User: The target is tetracycline repressor protein class A, from Actinomycetes.

Target sequence: MFTIVGVMSSPSTPHPAEGARAARGRPPRLDQGRTARAALDLLDEAGLDALTMRRLADAVGVQAGALYRHFATKQDLLTVMAERMLEGCSAPPPEGDWSERLTVLAHRMRAALLARRDGARVYAGTHSTGANTLGFAENLVGVLREAGFRDEDAARAVLAVVNFTVGHTLEEQAALQPGDSDAAGAGAAEAGPADPDRLRRAVAAQGFPHLTAALPVLTSTDFAAHFAFGLNLLVQGLRATDRNGPAGASEARP

Starting nanobody, numbered sequentially rather than by an antibody scheme: QVQLQESGGGLVQAGGSLRLSCAASRSIDDFYYMNWYRQPPGMQRELVATIYNTGRIQYADSVKGRFTISRDRARNTVYLQMNSLKPEDTGVYYCNALQIPSRPPSVYNYWGQGTQVTVSS

Computed backbone of the complex, before any changes:
């Protein structure tokens, strides 16, 4: 079975039983939904690098050990967070041409990742098999199959659209948060308004005439225009691919 | 169709304040985000501030601590309060919003016509 992240994932299963607890009184039971919301709020406040199991435990009023009984690793927590970020993305696309329907879905994903600080970084590192993630993937594949694309081409197109959307949004978020380092700030990419002058000087100093001509676009913060352009390239590439025709069209293919 | 109308621009001395408004022709809850951009004279547009549908807010480093974005859902309006204005804040300020339509679309990102802000030294 395909997943939209290109990697088959198994869902994490929390332990169903807990041993008897003594001393210090019994903490409240964790609600995975409440915990994921608290984690997303902490992500927005502090960024991904500052999100730790200890800080989350403090935010929800439990010991860190209690979190580990529900989330065996930080990666398991991030997977649940990524799943929650995609809430609403599994709604059916509107009626219309396959290219318009695909475009709506891609915009929904970009918007969902942008809504959370470091949201694209959280998504890119996870393998959710939850209903939001799989429902979104089902919509993407369905749009293309109903338009008559071959199963293999539909699957590869979904990977291309998702990878483009994630990669674009990773760069967009990195460019807009220059003071919020990831990976402890070591080797962090330069971002924000100061980057245009440094890039411009480096390009000029090294004699790259084609990059010099492209600098107004490369230094632009009109990320919506960049996304729309790249998405249109993918759509036009798909339009050139052989297929049987739109859903409901009676066309035979050899 | 979405229409965005900016107002509140003008001439102000350095250190002064202005409040920009962006009135939307529909509920601002229909947008995934709303932005303020500015275009300084002879330069390209640059992002200033964003408010997302989740309530998350983001500022360009150059305005952080001086500018505040907010919204009034009842009036379908987003505001930009600009304090401690500097001559480099001079430019045309544009409102921008992302709507992902429920019917076959022609536009996802909507722009206002802009309002001029001039900060004299």
């Amino acid at each position: 079975m395909f997943t939209i992240v290109g990697v088959m994932s198994s869902p994490s299963t929390p332990h169903p039983a807990e041993g008897a607890r003594a001393a210090r009184g019994r903490p409240p039971r964790l609600d995975q939904g409440r915990t994921a919301r608290a984690a997303l709020d902490l992500l927005d406040e502090a960024g991904l690098d500052a999100l730790t199991m200890r800080r989350l435990a403090d935010a929800v009023g439990v010991q860190a050990g209690a979190l580990y009984r529900h989330f065996a690793t930080k990666q398991d927590l991030l997977t649940v967070m990524a799943e929650r970020m995609l809430e609403g993305c599994s709604a059916p696309p509107p009626e219309g041409d396959w290219s318009e329907r695909l475009t709506v879905l891609a915009h929904r994903m970009r918007a969902a990742l942008l809504a959370r600080r470091d949201g694209a970084r959280v998504y890119a590192g996870t393998h959710s098999t939850g209903a939001n993630t799989l429902g979104f993937a089902e919509n993407l594949v369905g749009v293309l199959r109903e338009a008559g694309f071959r199963d293999e081409d539909a699957a590869r197109a979904v990977l291309a659209v998702v990878n483009f959307t994630v990669g674009h949004t990773l760069e967009e978020q990195a460019a807009l948060q220059p003071g919020d380092s990831d990976a402890a700030g070591a080797g962090a990419a330069e971002a924000g308004p100061a980057d245009p002058d440094r890039l411009r000087r480096a390009v000029a100093a090294q004699g790259f005439p084609h990059l010099t001509a492209a600098l107004p676009v490369l230094t632009s913060t009109d990320f919506a225009a960049h996304f729309a352009f790249g998405l249109n390239l993918l759509v036009q590439g798909l339009r050139a691919t052989d297929r049987n025709g739109p859903a409901g069209a009676s066309e035979a293919r050899p | 169709q979405v229409q965005l109308q900016e107002s509140g621009g003008g001439l102000v001395q350095a250190g002064g304040s202005l409040r920009l408004s962006c009135a939307a022709s529909r509920s601002i809850d229909d947008f995934y985000y709303m932005n303020w951009y500015r275009q300084p004279p002879g330069m390209q547009r640059e992002l200033v501030a964003t408010i997302y549908n989740t309530g998350r807010i983001q500022y360009a480093d150059s305005v952080k601590g001086r500018f505040t974005i907010s919204r009034d859902r009842a009036r379908n309006t987003v505001y930009l309060q600009m304090n401690s204005l500097k001559p480099e804040d001079t430019g045309v300020y544009y409102c921008n919003a992302l709507q992902i339509p429920s019917r076959p679309p022609s536009v996802y990102n909507y722009w206002g016509q802009g309002t001029q802000v001039t900060v004299s030294s």

Model: All the structures and outcomes discussed here are computed predictions about the binding interface, not measurements.

User: Take phenylalanine in place of the binder's Leu98, a CDR3 residue that only grazes the target's His107, Arg110 and Ala111. Is this variant predicted to bind more weakly than the starting design, or more strongly?

Model: More strongly, most likely. Phe98 packs against the target's His107, probably because a flat ring offers the histidine more surface than leucine does. This variant becomes the incumbent, the design to beat.

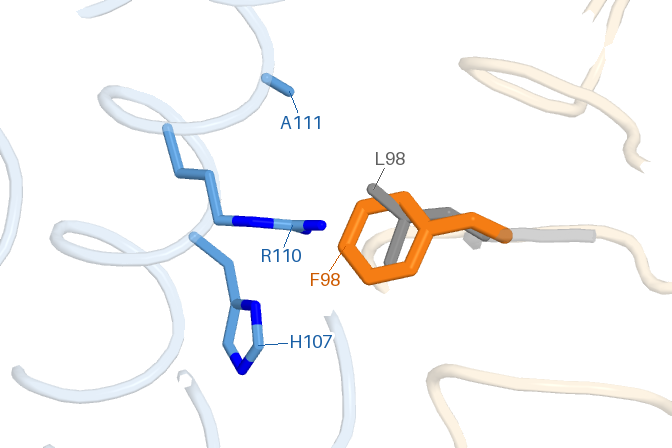
Phenylalanine (new, orange) in place of Leu98 (old, gray), with the target's His107, Arg110 and Ala111 in blue. In every panel, a dashed line is a polar contact in that particular model; only those that persist from model to model count as bonds in the text.

User: Ser102 in CDR3 brushes the target's Pro94. Would aspartate in its place be a step backward?

Model: No, the prediction is more like standing still. Asp102 brushes the same proline, and the added charge apparently finds no partner. Serine stays.

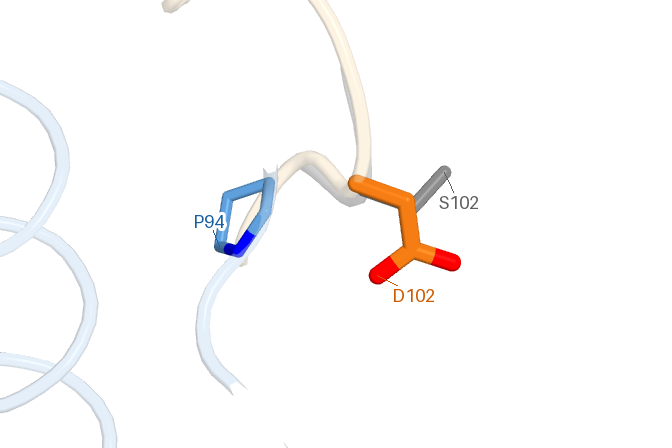
Aspartate in place of Ser102, with the target's Pro94.

User: Pro105, also in CDR3, has no steady contact with the target. Should alanine there be considered a gain-of-binding mutation?

Model: No, it loses a great deal of predicted binding. Ala105 just reaches the target's Glu100, while the binder's framework residue Gln44 loses its hydrogen bonds to Thr219 and the Pro216 backbone, and its packing on Ser220. In this version of the loop, proline's rigidity may help seat the whole binder. The incumbent stands.

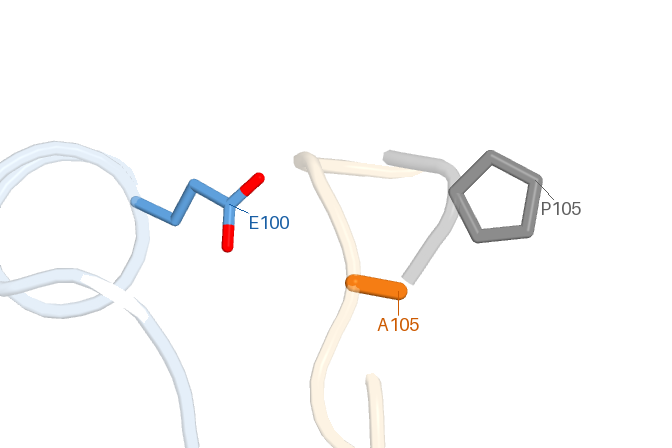
Alanine in place of Pro105, with the target's Glu100.

User: Tyr52 in CDR2 rests against the target's Leu114. If lysine in its place were the only difference from the incumbent, would binding remain the same?

Model: No, it is predicted to fall sharply, and the variant cannot be placed reliably on the target. A flexible, charged chain is probably a poor substitute for a ring lying on a hydrophobic residue. Tyrosine stays.

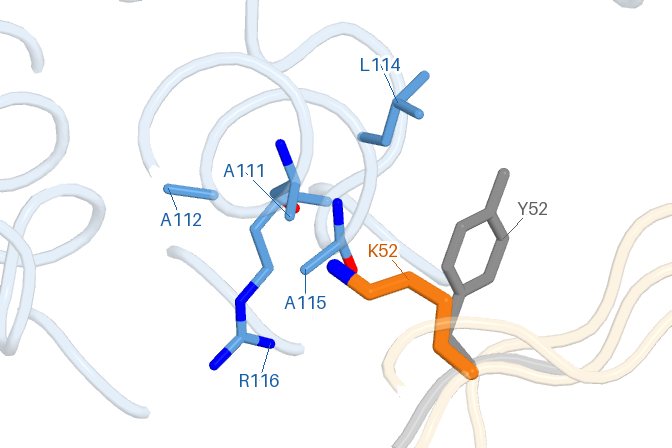
Lysine in place of Tyr52, laid onto the incumbent's pose, with the target's Ala111, Leu114 and Ala115.

User: Would alanine in place of Pro101, which lightly touches the target's Val104 from CDR3, make binding weaker or stronger?

Model: Probably neither; the two are modelled as roughly equal. Ala101 keeps the light touch, but its neighbors shift. The binder's Ser102 now hydrogen-bonds to the target's Arg108 and, backbone to backbone, to Glu95, while Arg103 packs on Glu95. Meanwhile the binder's Tyr108 leaves Thr103 and His107, and Gln44 leaves Ser220. Gains and losses seem to cancel, and the mutation is not kept.

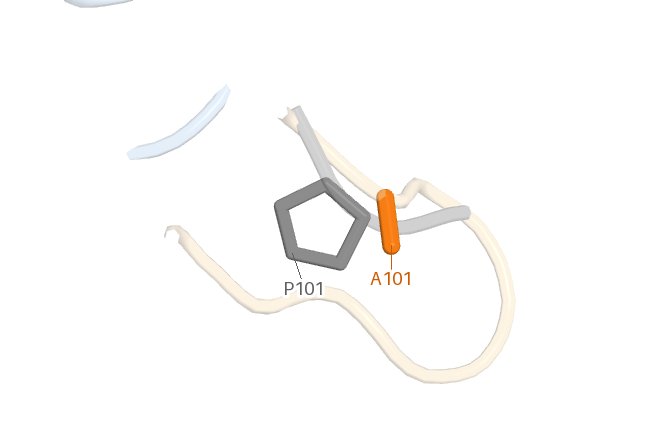
Alanine in place of Pro101, with no target residue close enough to draw.

User: Tyr33 in CDR1 hydrogen-bonds to the target's Arg110. Would arginine in its place set the binder back?

Model: Yes, predicted binding worsens greatly, and no dependable binding arrangement emerges. The mutation removes the hydroxyl and would bring a positive charge up to the target's own arginine, a likely source of repulsion. Tyrosine stays.

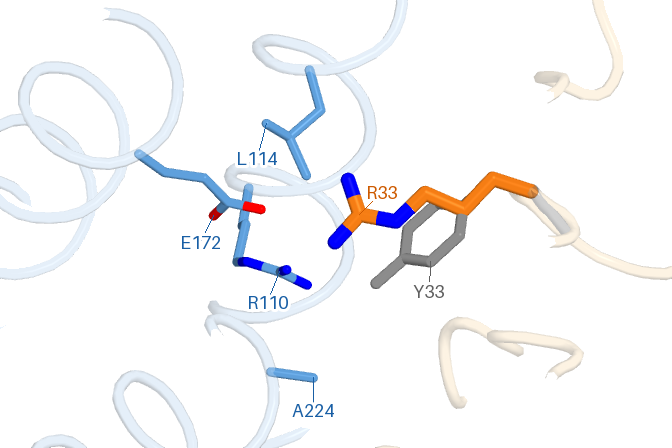
Arginine in place of Tyr33, laid onto the incumbent's pose, with the target's Arg110, Leu114, Glu172 and Ala224.

User: Back to Pro101 and its slight contact with the target's Val104. Does threonine in its place count as a gain-of-binding mutation?

Model: Yes, it gains predicted binding. Thr101 itself still only skims Val104. The binder's Ser102 gains a hydrogen bond to the target's Arg108, Arg103 forms a salt bridge with Glu95, and Pro105 packs on Glu95, while Tyr108 again leaves Thr103 and His107. The benefit seems to come from reshaping the loop. Alanine also removes the proline without a net gain, so threonine may favor a better shape. Thr101 joins Phe98 in the incumbent.

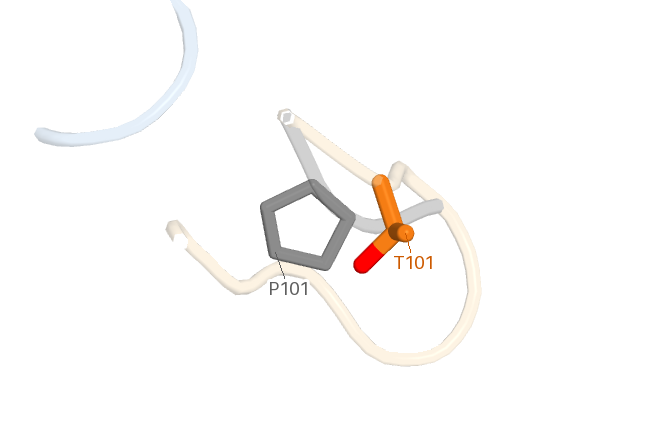
Threonine in place of Pro101, with no target residue close enough to draw.

User: With leucine in place of Tyr33, the hydrogen-bond partner of the target's Arg110, would binding remain the same?

Model: No, a steep decrease is predicted, again with no trustworthy placement. Leucine is uncharged, so repulsion cannot account for both results here. What both replacements lack is tyrosine's ring and hydroxyl, which suggests that the site depends on one or both. The incumbent stands.

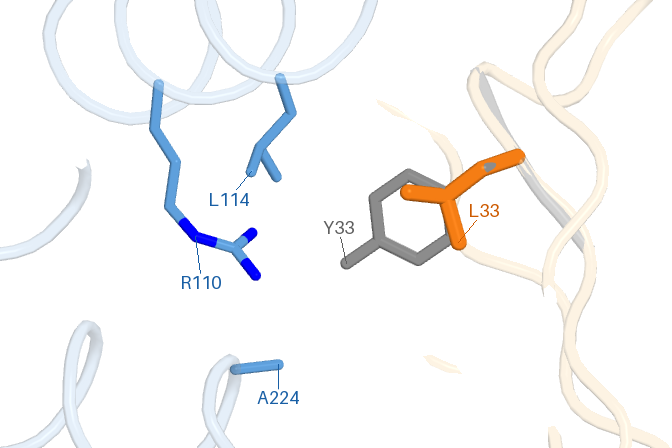
Leucine in place of Tyr33, laid onto the incumbent's pose, with the target's Arg110, Leu114 and Ala224.

User: Gln58 in CDR2 lies against the target's Leu176. Would phenylalanine in its place bind more weakly or more strongly?

Model: More weakly, the predictions say. Phe58 packs on Leu176 and also Thr221, but the binder sits differently on the target. The rigid, bulky ring may fit only by displacing the rest of the interface. Glutamine stays.

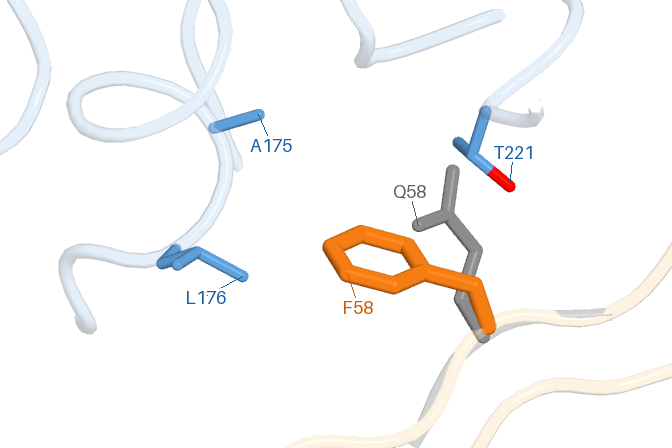
Phenylalanine in place of Gln58, with the incumbent laid onto the new pose and the target's Ala175, Leu176 and Thr221 shown.

User: In the incumbent, Pro105 packs against the target's Glu95, Gly96 and Glu100. Would alanine in its place be a step backward here?

Model: No, it is a predicted step forward. Ala105 packs on the target's Pro94, Glu100 and Val104, and makes a backbone-to-backbone hydrogen bond with Glu95. Unlike proline, alanine has a backbone NH to donate, which may help once the loop lies beside Glu95. The same mutation fares very badly earlier, and the two backgrounds differ only at position 101, so its value depends on that residue. Ala105 is carried forward.

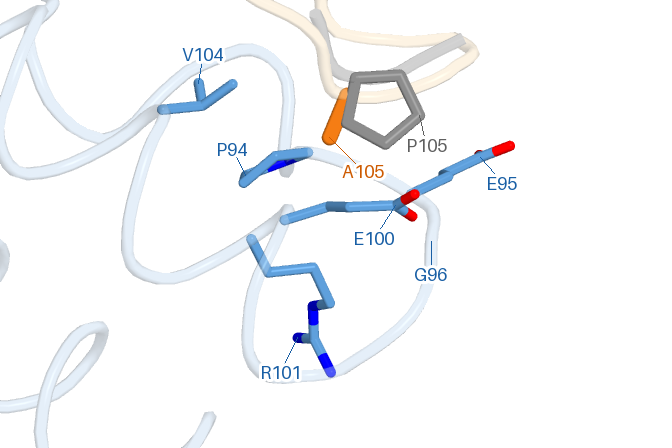
Alanine in place of Pro105, with the target's Pro94, Glu95, Gly96, Glu100 and Val104.

User: The binder's Val107, in CDR3, packs on the target's His107. Should threonine in its place be considered a gain-of-binding mutation?

Model: No, it is expected to lose binding. Thr107 contacts the target's Val104 as well as His107, and Ala105 reaches Arg101. However, the binder's framework Tyr37 loses its hydrogen bond to the Thr221 backbone, and Gln58 comes off Gln177. Threonine has nearly valine's shape, so its polar hydroxyl is the likely misfit. Valine stays.

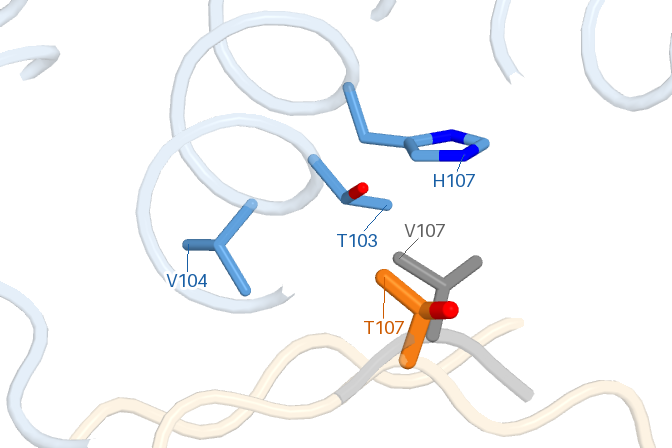
Threonine in place of Val107, with the target's Thr103, Val104 and His107.

User: If isoleucine in place of that same Val107 were the only difference, would binding remain the same?

Model: Yes, about the same, as modelled. Ile107 keeps the target's His107 and adds Val104. Like valine, it is nonpolar and branches at the beta carbon, which may be why it is tolerated. The extra reach brings no clear gain, so it is not kept.

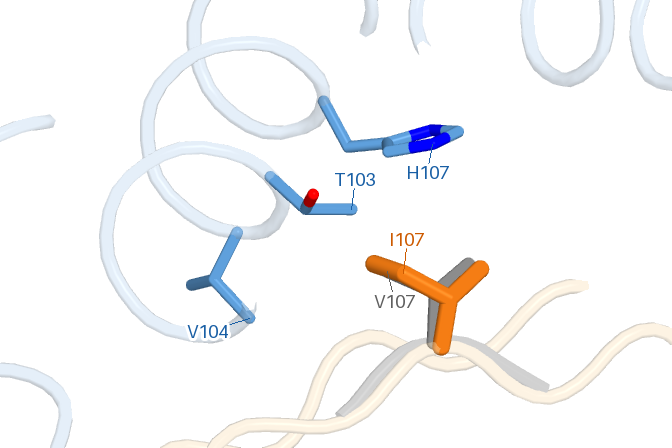
Isoleucine in place of Val107, with the target's Thr103, Val104 and His107.

User: Phe98 still packs on the target's His107. Would restoring leucine in its place weaken binding or strengthen it?

Model: Probably neither; the predictions are roughly level. Leu98 gives up the His107 packing and only grazes Arg110. The ring's earlier advantage may matter less now that the rest of CDR3 grips differently. Phenylalanine stays.

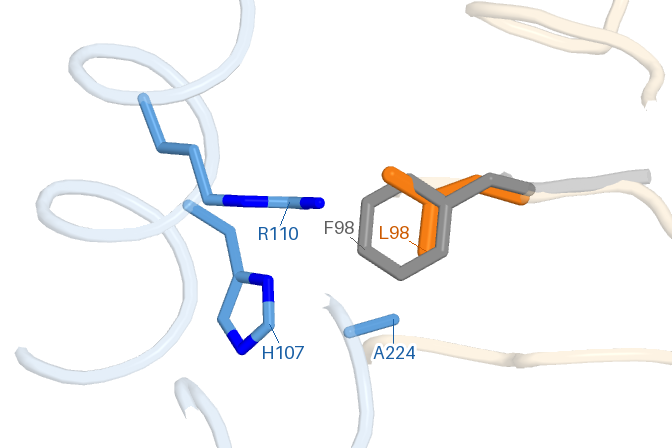
Leucine in place of Phe98, with the target's His107, Arg110 and Ala224.

User: The binder's Arg103 packs on the target's Glu95 and forms a salt bridge with it. Would alanine in its place be a step backward?

Model: No, predicted binding more or less holds still. Ala103 keeps the packing without the salt bridge, and the binder's Gln58 slips off Gln177. The charge pair apparently adds little, as is common where water competes for both partners, so it is unlikely to explain the gain from Thr101 by itself. Arginine stays.

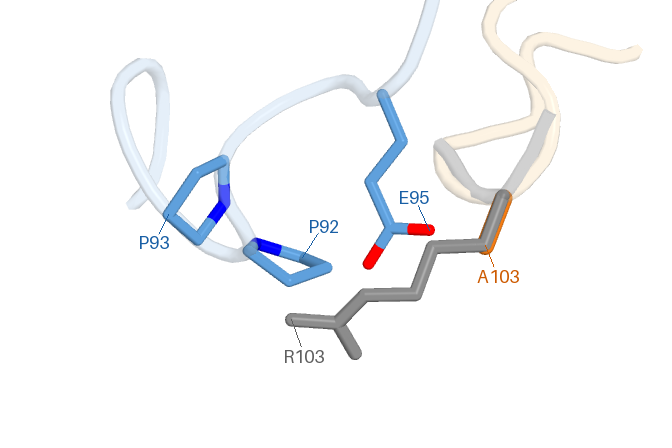
Alanine in place of Arg103, with the target's Pro92, Pro93 and Glu95.

User: Arg56 in CDR2 hydrogen-bonds to the backbone of the target's Leu114 and packs along Arg116 and Arg117. Is lysine in its place a gain-of-binding mutation?

Model: No, the predicted loss is large, and the variant has no convincing position on the target. Lysine keeps the charge, so what matters is probably arginine's reach and its flat guanidinium group, which can both donate hydrogen bonds and stack. The incumbent stands.

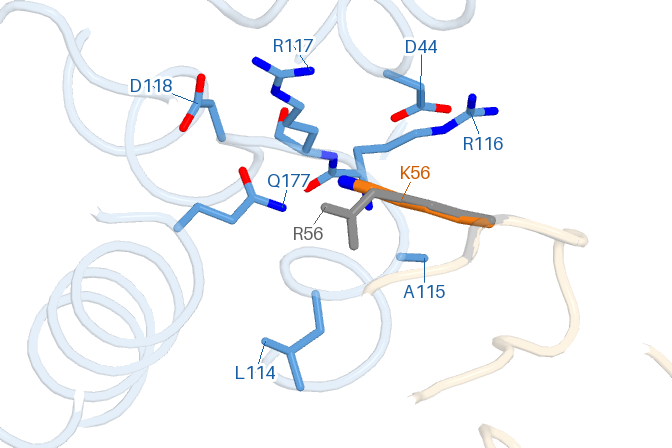
Lysine in place of Arg56, laid onto the incumbent's pose, with the target's Asp44, Leu114, Arg116 and Arg117.

User: Would binding remain the same with leucine in place of Val107, which sits against the target's His107?

Model: No, it is computed to decrease. Leu107 spreads over the target's Thr103, Val104 and His107, and Ala105 reaches Arg101, but Tyr37 again loses its bond to the Thr221 backbone. Threonine and leucine share that loss, while isoleucine avoids it. The position seems to need both nonpolar character and beta branching to keep the binder seated. Valine stays.

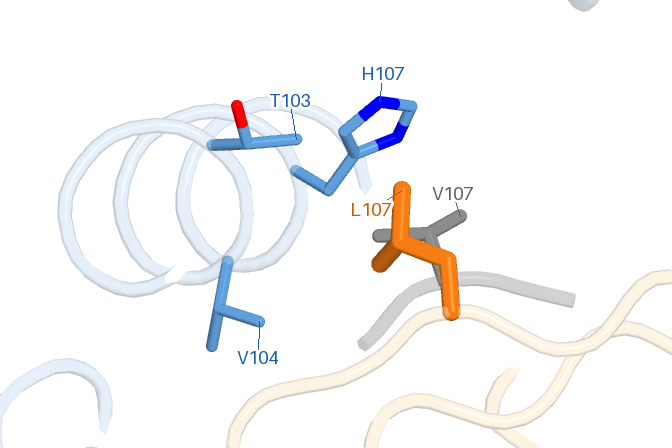
Leucine in place of Val107, with the target's Thr103, Val104 and His107.

User: What about isoleucine in place of Phe98, which leans on the target's His107: weaker or stronger?

Model: Much weaker, by prediction. Ile98 makes no lasting contact with the target, Tyr37 loses its Thr221 hydrogen bond, and Gln58 leaves Gln177. Leucine also gives up the His107 packing yet is tolerated, so that loss alone is no explanation. Beta branching may instead disturb the base of CDR3. Phenylalanine stays.

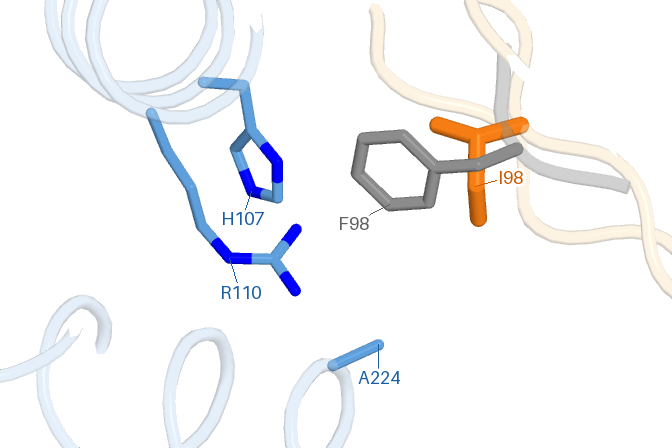
Isoleucine in place of Phe98, with the target's His107, Arg110 and Ala224.

User: Which design comes out best, and what does this target want from a binder?

Model: The best has phenylalanine in place of Leu98, threonine in place of Pro101 and alanine in place of Pro105. It is predicted to bind far better than the starting design, with a confidently modelled interface.

Final sequence: QVQLQESGGGLVQAGGSLRLSCAASRSIDDFYYMNWYRQPPGMQRELVATIYNTGRIQYADSVKGRFTISRDRARNTVYLQMNSLKPEDTGVYYCNAFQITSRPASVYNYWGQGTQVTVSS

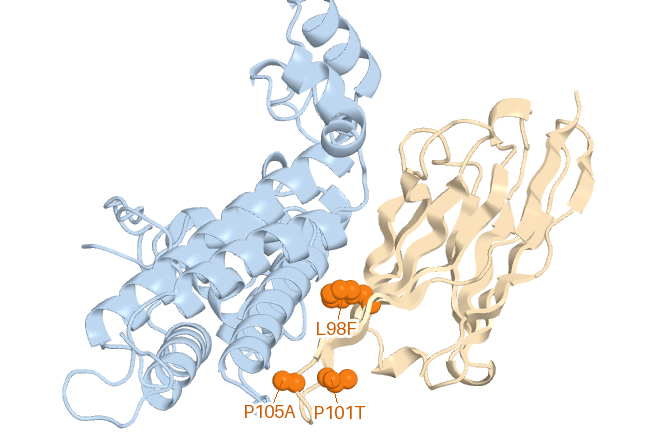
The whole final complex, with the target pale blue, the binder pale orange and the side chains that differ from the start as orange spheres.

The predictions favor keeping three binder anchors: Tyr33 hydrogen-bonded to the target's Arg110, Tyr52 on Leu114 and Ala115, and Arg56 at the Leu114 backbone beside Arg116 and Arg117. Every replacement tried at these positions is very costly, even lysine for arginine.

In CDR3, they favor Thr101 together with Ala105, in a loop that meets the backbone of the target's Glu95 and places Ser102 by Arg108. Near the target's His107, binder position 98 suits phenylalanine, with leucine comparable in the final loop, and position 107 suits valine or isoleucine. Charge at binder positions 102 and 103 seems to matter little in the variants tried.

They disfavor isoleucine at 98, threonine or leucine at 107, phenylalanine at 58, and Ala105 while Pro101 remains. Several of these disturb the framework's hydrogen bonds, from Tyr37 to the target's Thr221 or from Gln44 to Thr219, so the predictions favor a new local contact only when the rest of the binder stays seated.